# Designing a minibinder against a DUF424 family protein

The target is a DUF424 family protein from Candidatus Bathyarchaeota archaeon.

Target sequence: MSKDFYMKEHAVGSTKIIGACDRELLGKTIRDETGLEVNVVERFYGGRLVDEEELLRSISDASSVNLIGNRVVKTVIEKGFGRMDNAKKIGGVMFMMIIRI

Starting binder sequence: QYYLNFQLPVAITNPKEFIKEFLKEIKKLKKEFDEKFKKMDEEEKKKLKNKLKEKLSSQFKVIYEAYFKDDDESSLSPEEVLKIILNLN

Folding the sequences together gives this model.
């Protein structure tokens, strides 16, 4: 399977936080017409390149999942970890953030 | 297991505005929590809310450090924000 996503795991005590993005977005700034900007920063999203299988394995026990990119958001929703109406867009790029309790 | 949606304002390029928008999103999340769990036993609801506060504090710390660790000159420190999160009712 192709490695389409960057993913980084952040551990704070027992809390596992995932930052993941579409491969082509890492390090980029996304802007909309109103002047809002989203920086896809390497320190949060820039870990390893992963395929869908590894992404979903890592997400399965995460305390929070923080996604930016149309492909990563759709993949996570299709596998039942979120809903499309919880995703937002900026500059045509979807992002979604979920906290599990 | 329960899911709550959080709309982190990653579009903010300075620490003061990020903190402001983060706290604004926490108020929205509290409203969603209160509605979703309004019939839950108060003792269990309090335990669940404490888990949420811990996860929000961890989320804030990780994202804040990723975006602003080297640039933070805001009047409100990240430690002060974590204290606010932990003291939410």
């Amino acid at each position: 399977m192709s490695k389409d996503f960057y993913m980084k795991e952040h551990a704070v005590g027992s809390t596992k936080i995932i930052g993941a993005c579409d491969r082509e977005l890492l390090g980029k700034t996304i802007r909309d017409e109103t002047g809002l900007e989203v920086n896809v920063v390497e320190r949060f999203y820039g870990g390893r390149l992963v395929d869908e299988e590894e992404l979903l394995r890592s997400i399965s026990d995460a305390s929070s999942v923080n996604l930016i990119g149309n492909r990563v958001v759709k993949t996570v929703i299709e596998k039942g970890f979120g809903r499309m109406d919880n995703a937002k867009k900026i500059g045509g790029v979807m992002f979604m953030m979920i906290i599990r309790i | 297991q329960y899911y709550l949606n959080f709309q982190l304002p990653v579009a903010i390029t300075n620490p003061k505005e990020f903190i402001k928008e983060f706290l604004k999103e926490i108020k929205k999340l509290k409203k969603e929590f209160d509605e979703k769990f309004k019939k839950m036993d108060e003792e269990e609801k309090k335990k669940l809310k404490n888990k949420l506060k811990e996860k929000l504090s961890s989320q804030f710390k990780v994202i804040y450090e990723a975006y602003f660790k080297d640039d933070d000159e805001s009047s409100l420190s990240p430690e002060e924000v974590l204290k606010i999160i932990l003291n939410l009712n």

Every structure and binding outcome here is a computed prediction, with no measurement behind it.

## Round 1: V10L

We begin in a binder loop, where V10 rests against the target's V38, and try V10L. Predicted binding is unchanged. Leucine keeps that contact and also reaches the target's M97, with no evident benefit, so the starting sequence remains our working design.

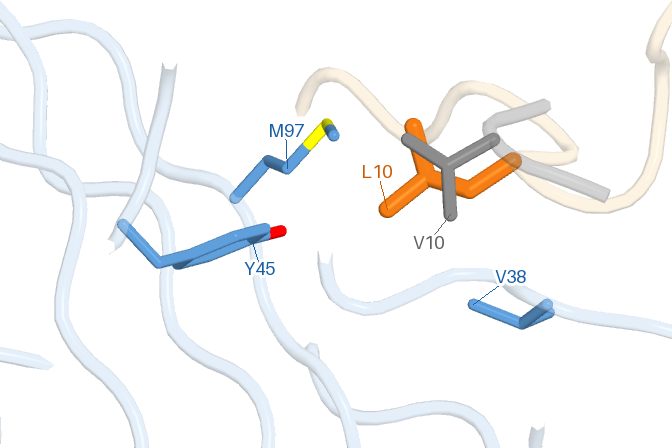
V10L near target V38, Y45 and M97, with the old side chain in gray, the new one in orange and target residues in blue. Here and below, any dashes link polar atoms that lie close in one sampled model; the discussion ignores those that don't recur across predictions.

## Round 2: S58A

In the binder's second helix, S58 lies against the target's V12 and T15. The replacement S58A is computed to be favorable, and it enters the working design. Alanine has the same neighbors as serine. Most likely, a small nonpolar group suits this spot better than a hydroxyl, which is costly to shield from water without a hydrogen-bond partner.

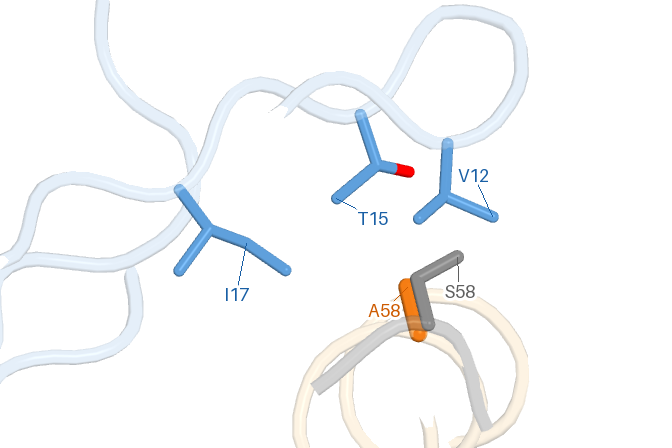
S58A with target V12, T15 and I17.

## Round 3: I12S

Back in the loop, I12S replaces an isoleucine that only grazes the target's E37. The modelled interface is about as good as before. Serine brushes the target's N39 instead, and binder Q7 gains a hydrogen bond to the backbone of target N86. The bulk of I12 seems to matter little here, and we leave it in place.

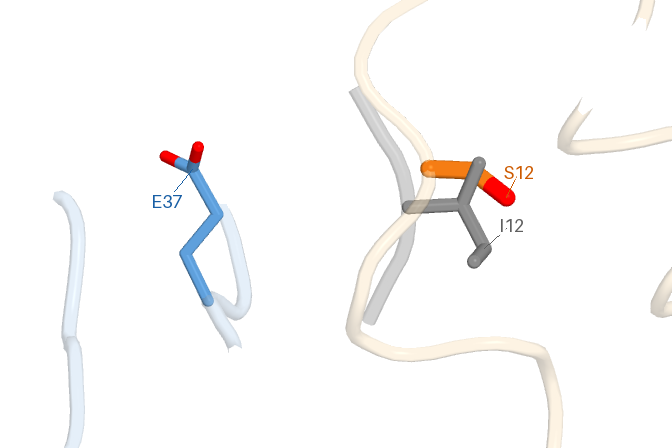
I12S beside target E37.

## Round 4: Q7N

Binder Q7, just past the strand, has only a marginal contact with target M97 in the working design. Shortening it with Q7N makes no real difference to predicted binding. Asparagine hydrogen-bonds to the backbone of target N86 and meets K88, but glutamine can make those contacts too, as it does in the starting model. We keep Q7.

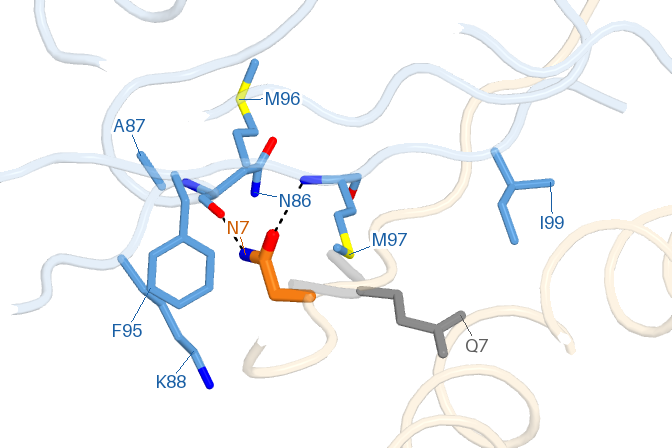
Q7N among target N86, A87, K88 and M97.

## Round 5: N5Y, K55I and A66V

Now we make three replacements together: N5Y, K55I and A66V. On the binder's strand, N5 skims target M97. In the second helix, K55 lies against target S63, I99 and R100 and hydrogen-bonds to the R100 backbone, while A66 touches target R43 and F44.

The result is a better predicted binder, and all three are carried forward. Y5 spreads across target G82, N86, M96 and I98 and hydrogen-bonds to the backbone of F81. I55 stays on target S63 and I99 but lets go of R100. V66 touches target R43 and makes a backbone hydrogen bond with it, though it no longer meets F44.

The tyrosine plausibly buries more surface, and isoleucine may suit I99 while removing a positive charge from beside R100. Because they arrive together, we cannot credit any one of them.

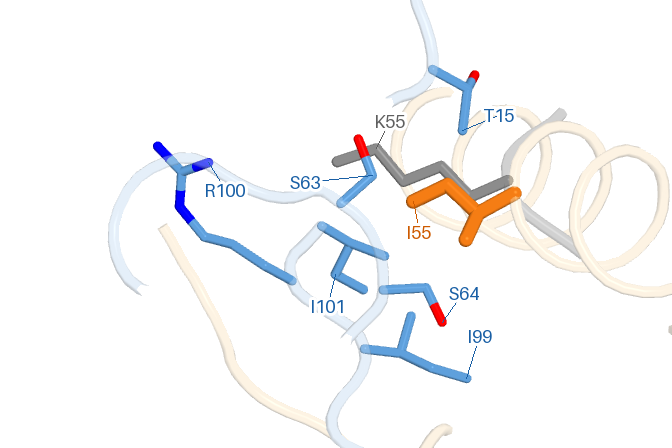
K55I with target S63, I99 and R100.

## Round 6: L56K

Binder L56, in the second helix, is just within reach of target I99. With L56K, predicted binding is reduced, so leucine stays. Lysine finds no stable contact with the target, and binder Y5 shifts away from target M96. A charge is probably unwelcome in this nonpolar neighborhood, and it may also disturb the binder's own packing.

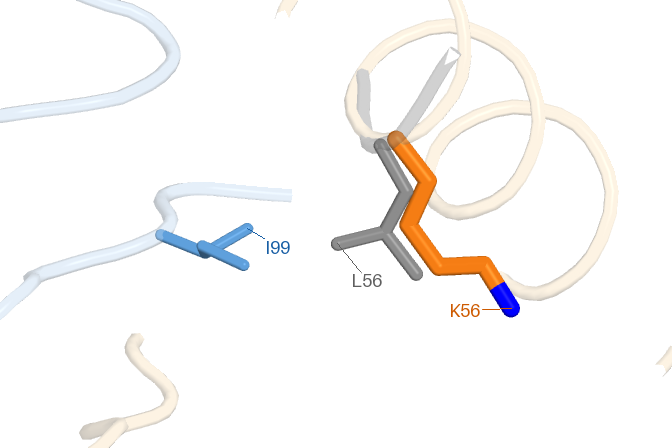
L56K near target I99.

## Round 7: E54D

On the same helix, E54D shortens a glutamate that lightly touches the target's S14 and T15. The replacement is computed to be neutral, and we retain E54. Aspartate makes no lasting contact with the target, which suggests that the glutamate's touch is worth little.

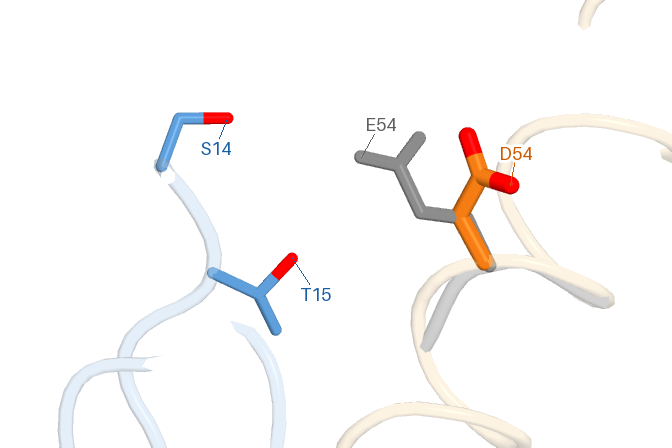
E54D near target S14 and T15.

## Round 8: Y2F

At the start of the binder's strand, Y2 pairs with target I101 through a backbone hydrogen bond. Y2F removes its hydroxyl, and predicted binding holds steady. The bond survives, as we might expect when it does not involve the side chain. Elsewhere, binder K24 comes near the like-charged K88 of the target. The working design keeps Y2.

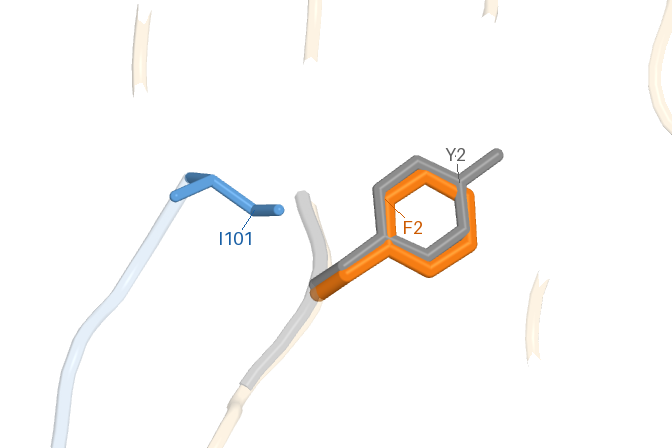
Y2F beside target I101.

## Round 9: L56Y, A58G and E65K

Here L56Y, A58G and E65K all fall in the second helix. L56 grazes target I99, A58 sits against target V12 and T15, and E65 makes a backbone hydrogen bond with target R43.

The modelled interface deteriorates, and we take none of them forward. Y56 has no persistent target contact, G58 only brushes target V12 and I17, and K65 preserves the backbone bond. Glycine gives up a methyl group and tends to destabilize helices, tyrosine may be too large, and lysine puts a positive charge near an arginine. Any of these could be responsible.

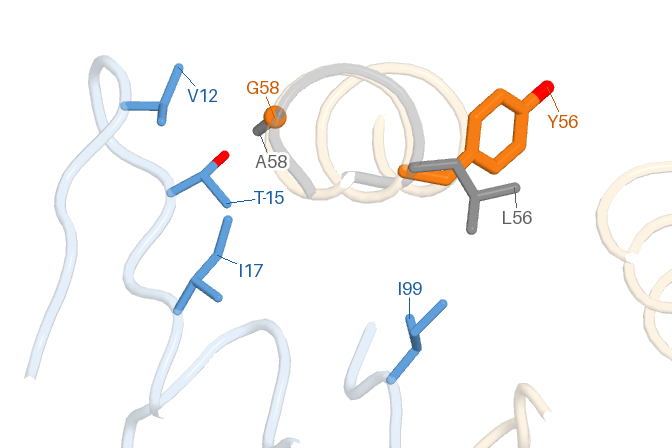
A58G and L56Y with target V12, T15, I17 and I99.

## Round 10: Y2I, Y5L and E54L

Next we combine Y2I, Y5L and E54L. Binder Y2 pairs with the backbone of target I101, and E54 skims target S14 and T15. Y5 covers target G82, N86, M96 and I98 while bonding to the F81 backbone.

This is a poorer predicted binder, so the working design stands. I2 keeps the pairing and adds side-chain contact with I101, and L54 just reaches T15. L5 holds only N86 and I98, and nearby binder Q7 loses its hydrogen bonds to the backbone of target D85 and A87. Losing the tyrosine's ring and hydroxyl is a reasonable suspect, although this round does not isolate it.

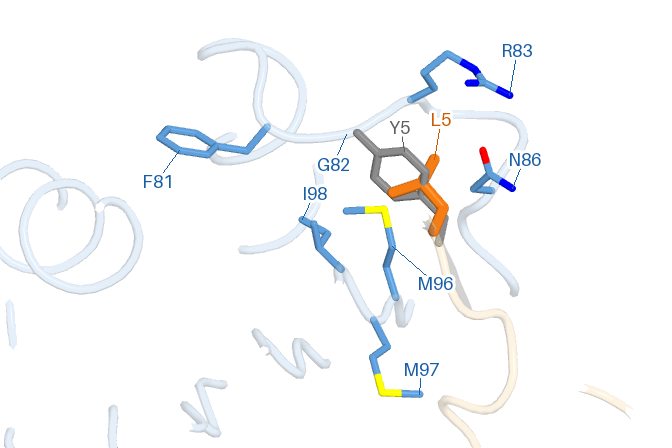
Y5L with target F81, G82, N86, M96 and I98.

## Round 11: L52V

L52, in the binder's second helix, nestles against target I99 and I101. After L52V, predicted binding is much the same. Valine loses I99 but still meets I101, so a smaller nonpolar residue appears sufficient. We continue with leucine.

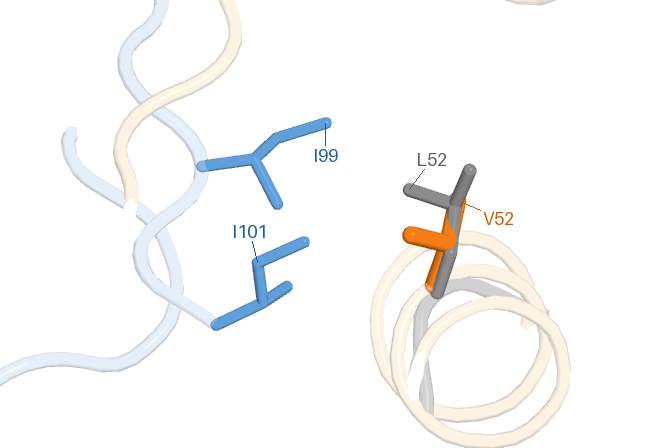
L52V with target I99 and I101.

## Round 12: Q59Y

Binder Q59 reaches from that helix to hydrogen-bond with target S64 and N66, and it also touches I17 and M97. Q59Y leaves predicted binding unchanged and is not adopted. Tyrosine loses the hydrogen bonds and lies against N66 and M97, while binder A58 and I63 pick up target I17 and F44, respectively. The added packing may offset the lost polar contacts.

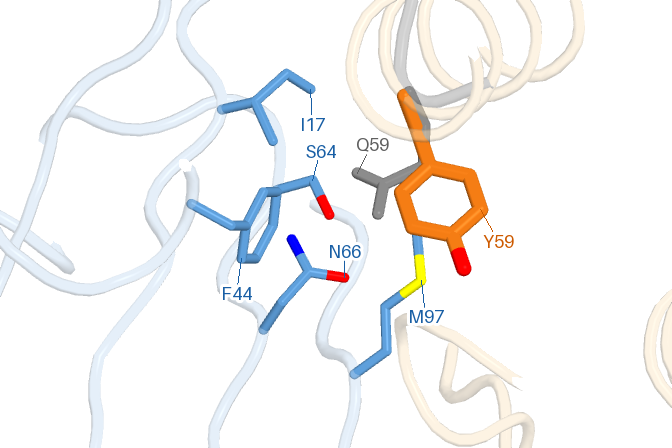
Q59Y among target I17, F44, S64, N66 and M97.

## Round 13: E17Q

We move to the binder's first helix, where E17 leans on target L36, and remove the charge with E17Q. The modelled interface neither improves nor deteriorates. Glutamine touches L36 more lightly, and binder T13 gains a contact with target V38. With a leucine as its partner, the charge seems unimportant, and E17 remains.

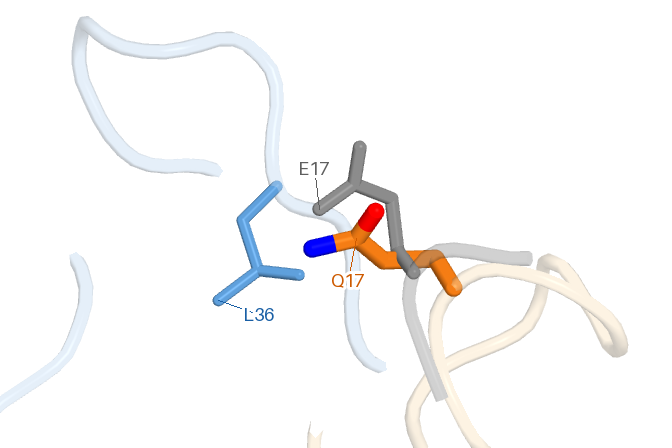
E17Q beside target L36.

## Round 14: L56M

We return to binder L56 and its faint contact with target I99, this time with L56M. The effect is computed to be neutral, so leucine stays. Methionine reaches both M97 and I99 of the target, yet the extra contact brings no advantage. Set beside the lysine and tyrosine variants, this suggests that a flexible, nonpolar side chain of moderate size is what fits.

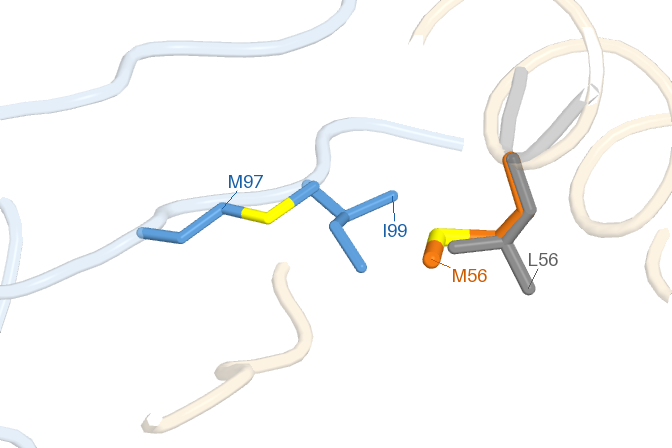
L56M with target M97 and I99.

## Round 15: V66G

Near the end of the binder's second helix, V66 lies against target R43 and makes a backbone hydrogen bond with it. V66G is computed to be unfavorable, and we keep valine. Glycine hardly meets R43, and the bond disappears. Since glycine still has the atoms for a backbone bond, the likely explanation is that lost packing and added flexibility loosen this end of the helix.

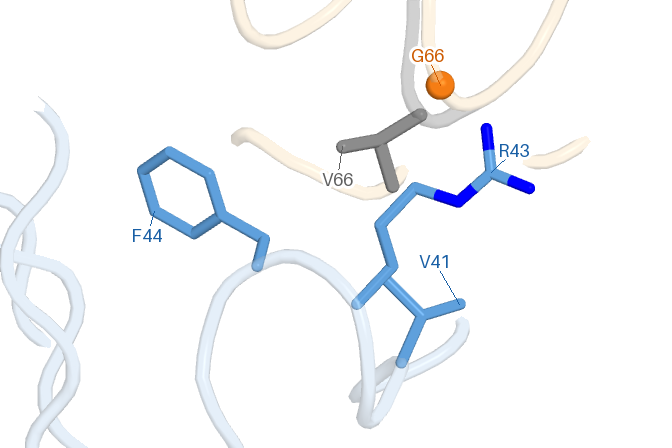
V66G near target V41, R43 and F44.

## Round 16: Y3F, F33Y and D70P

Consider Y3F, F33Y and D70P together. On the binder's strand, Y3 lies across target I98 and R100. F33, in the first helix, grazes target I101, and D70, in a loop, grazes target R43.

Predicted binding is reduced, and the set is dropped. F3 keeps both neighbors and adds target F81, Y33 still only brushes I101, and P70 has no lasting contact. Binder T13 also loses its backbone hydrogen bond with target E37. Removing a negative charge near R43 or constraining the loop could hurt, but the contacts do not identify a cause.

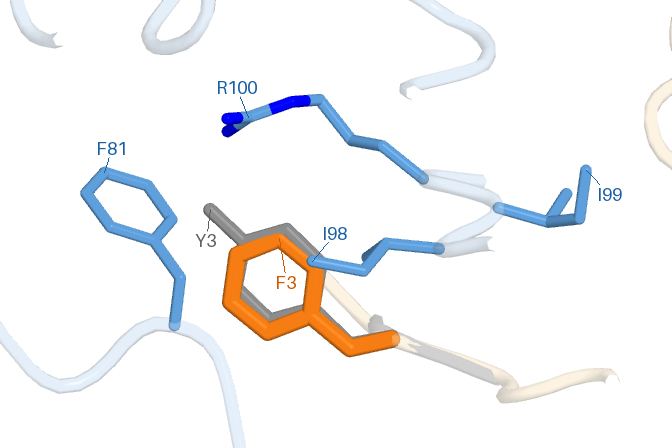
Y3F with target F81, I98 and R100.

## Round 17: Y3E, F33Y and L48Y

This combination is Y3E, F33Y and L48Y. Again, binder Y3 covers target I98 and R100 and F33 skims I101, while L48 meets I101 from the second helix.

We get a poorer predicted binder and leave the working design as it is. E3 keeps its neighbors and forms a salt bridge with R100, and both new tyrosines touch I101. However, binder L4 loses I101, and Y5 and Q7 lose target M96 and N86, respectively. The tyrosines may crowd the space around I101, or glutamate may be a poor substitute for a ring. F33Y also appears in round 16, but never alone, so its role is uncertain.

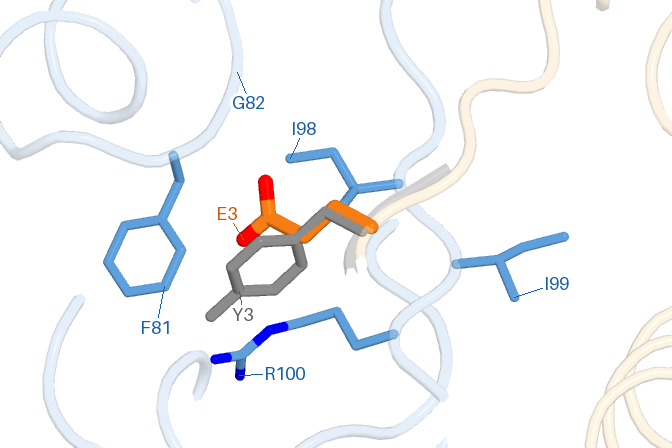
Y3E with target F81, I98 and R100.

## Round 18: F6M

On the binder's strand, F6 pairs with the backbone of target M97 and rests against that residue. With F6M, the modelled interface improves, and methionine joins the working design. It keeps both interactions and also reaches target I99. Binder I63 regains target F44, while Q7 loses a hydrogen bond to the N86 backbone. Phenylalanine reaches I99 in some other models, so the advantage may lie in how comfortably a flexible side chain fits there.

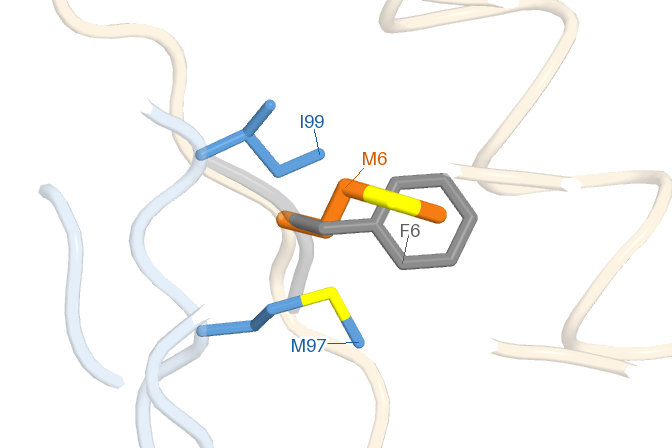
F6M with target M97 and I99.

## What this target wants from a binder

The best design overall carries N5Y, F6M, K55I, S58A and A66V. It is a far better predicted binder than the starting design, and its interface is modelled with confidence.

Final binder sequence: QYYLYMQLPVAITNPKEFIKEFLKEIKKLKKEFDEKFKKMDEEEKKKLKNKLKEILSAQFKVIYEVYFKDDDESSLSPEEVLKIILNLN

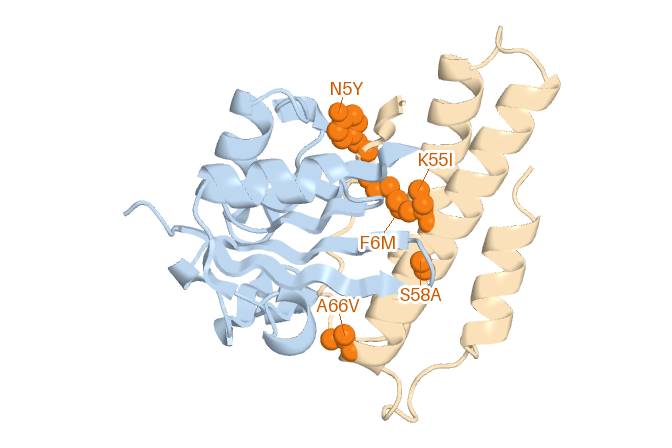
The final complex, with the target in pale blue, the binder in pale orange and side chains that differ from the start as orange spheres.

The predictions favor a binder strand whose residues 2, 4 and 6 pair with the backbone of target I101, I99 and M97. Along it, they favor methionine at 6, and the best design has tyrosines at 3 and 5 covering target I98. In the following loop, binder A11 and T13 add backbone bonds to target N39 and E37.

From the second helix, the favored design presents nonpolar side chains at 48, 52, 55 and 56 toward target I99 and I101, and a small alanine at 58 against target V12 and T15. Binder V62 and I63 meet target F44, and V66 holds against R43. Position 59 accepts either hydrogen-bonding glutamine or tyrosine. The support for Y5 and I55 comes only from combined replacements.

The predictions argue against lysine at binder position 56 and glycine at 66. With less certainty, they also discourage glycine at 58, a smaller side chain at 5 and added tyrosines around target I101. An extra contact, even a salt bridge, does not by itself improve predicted binding.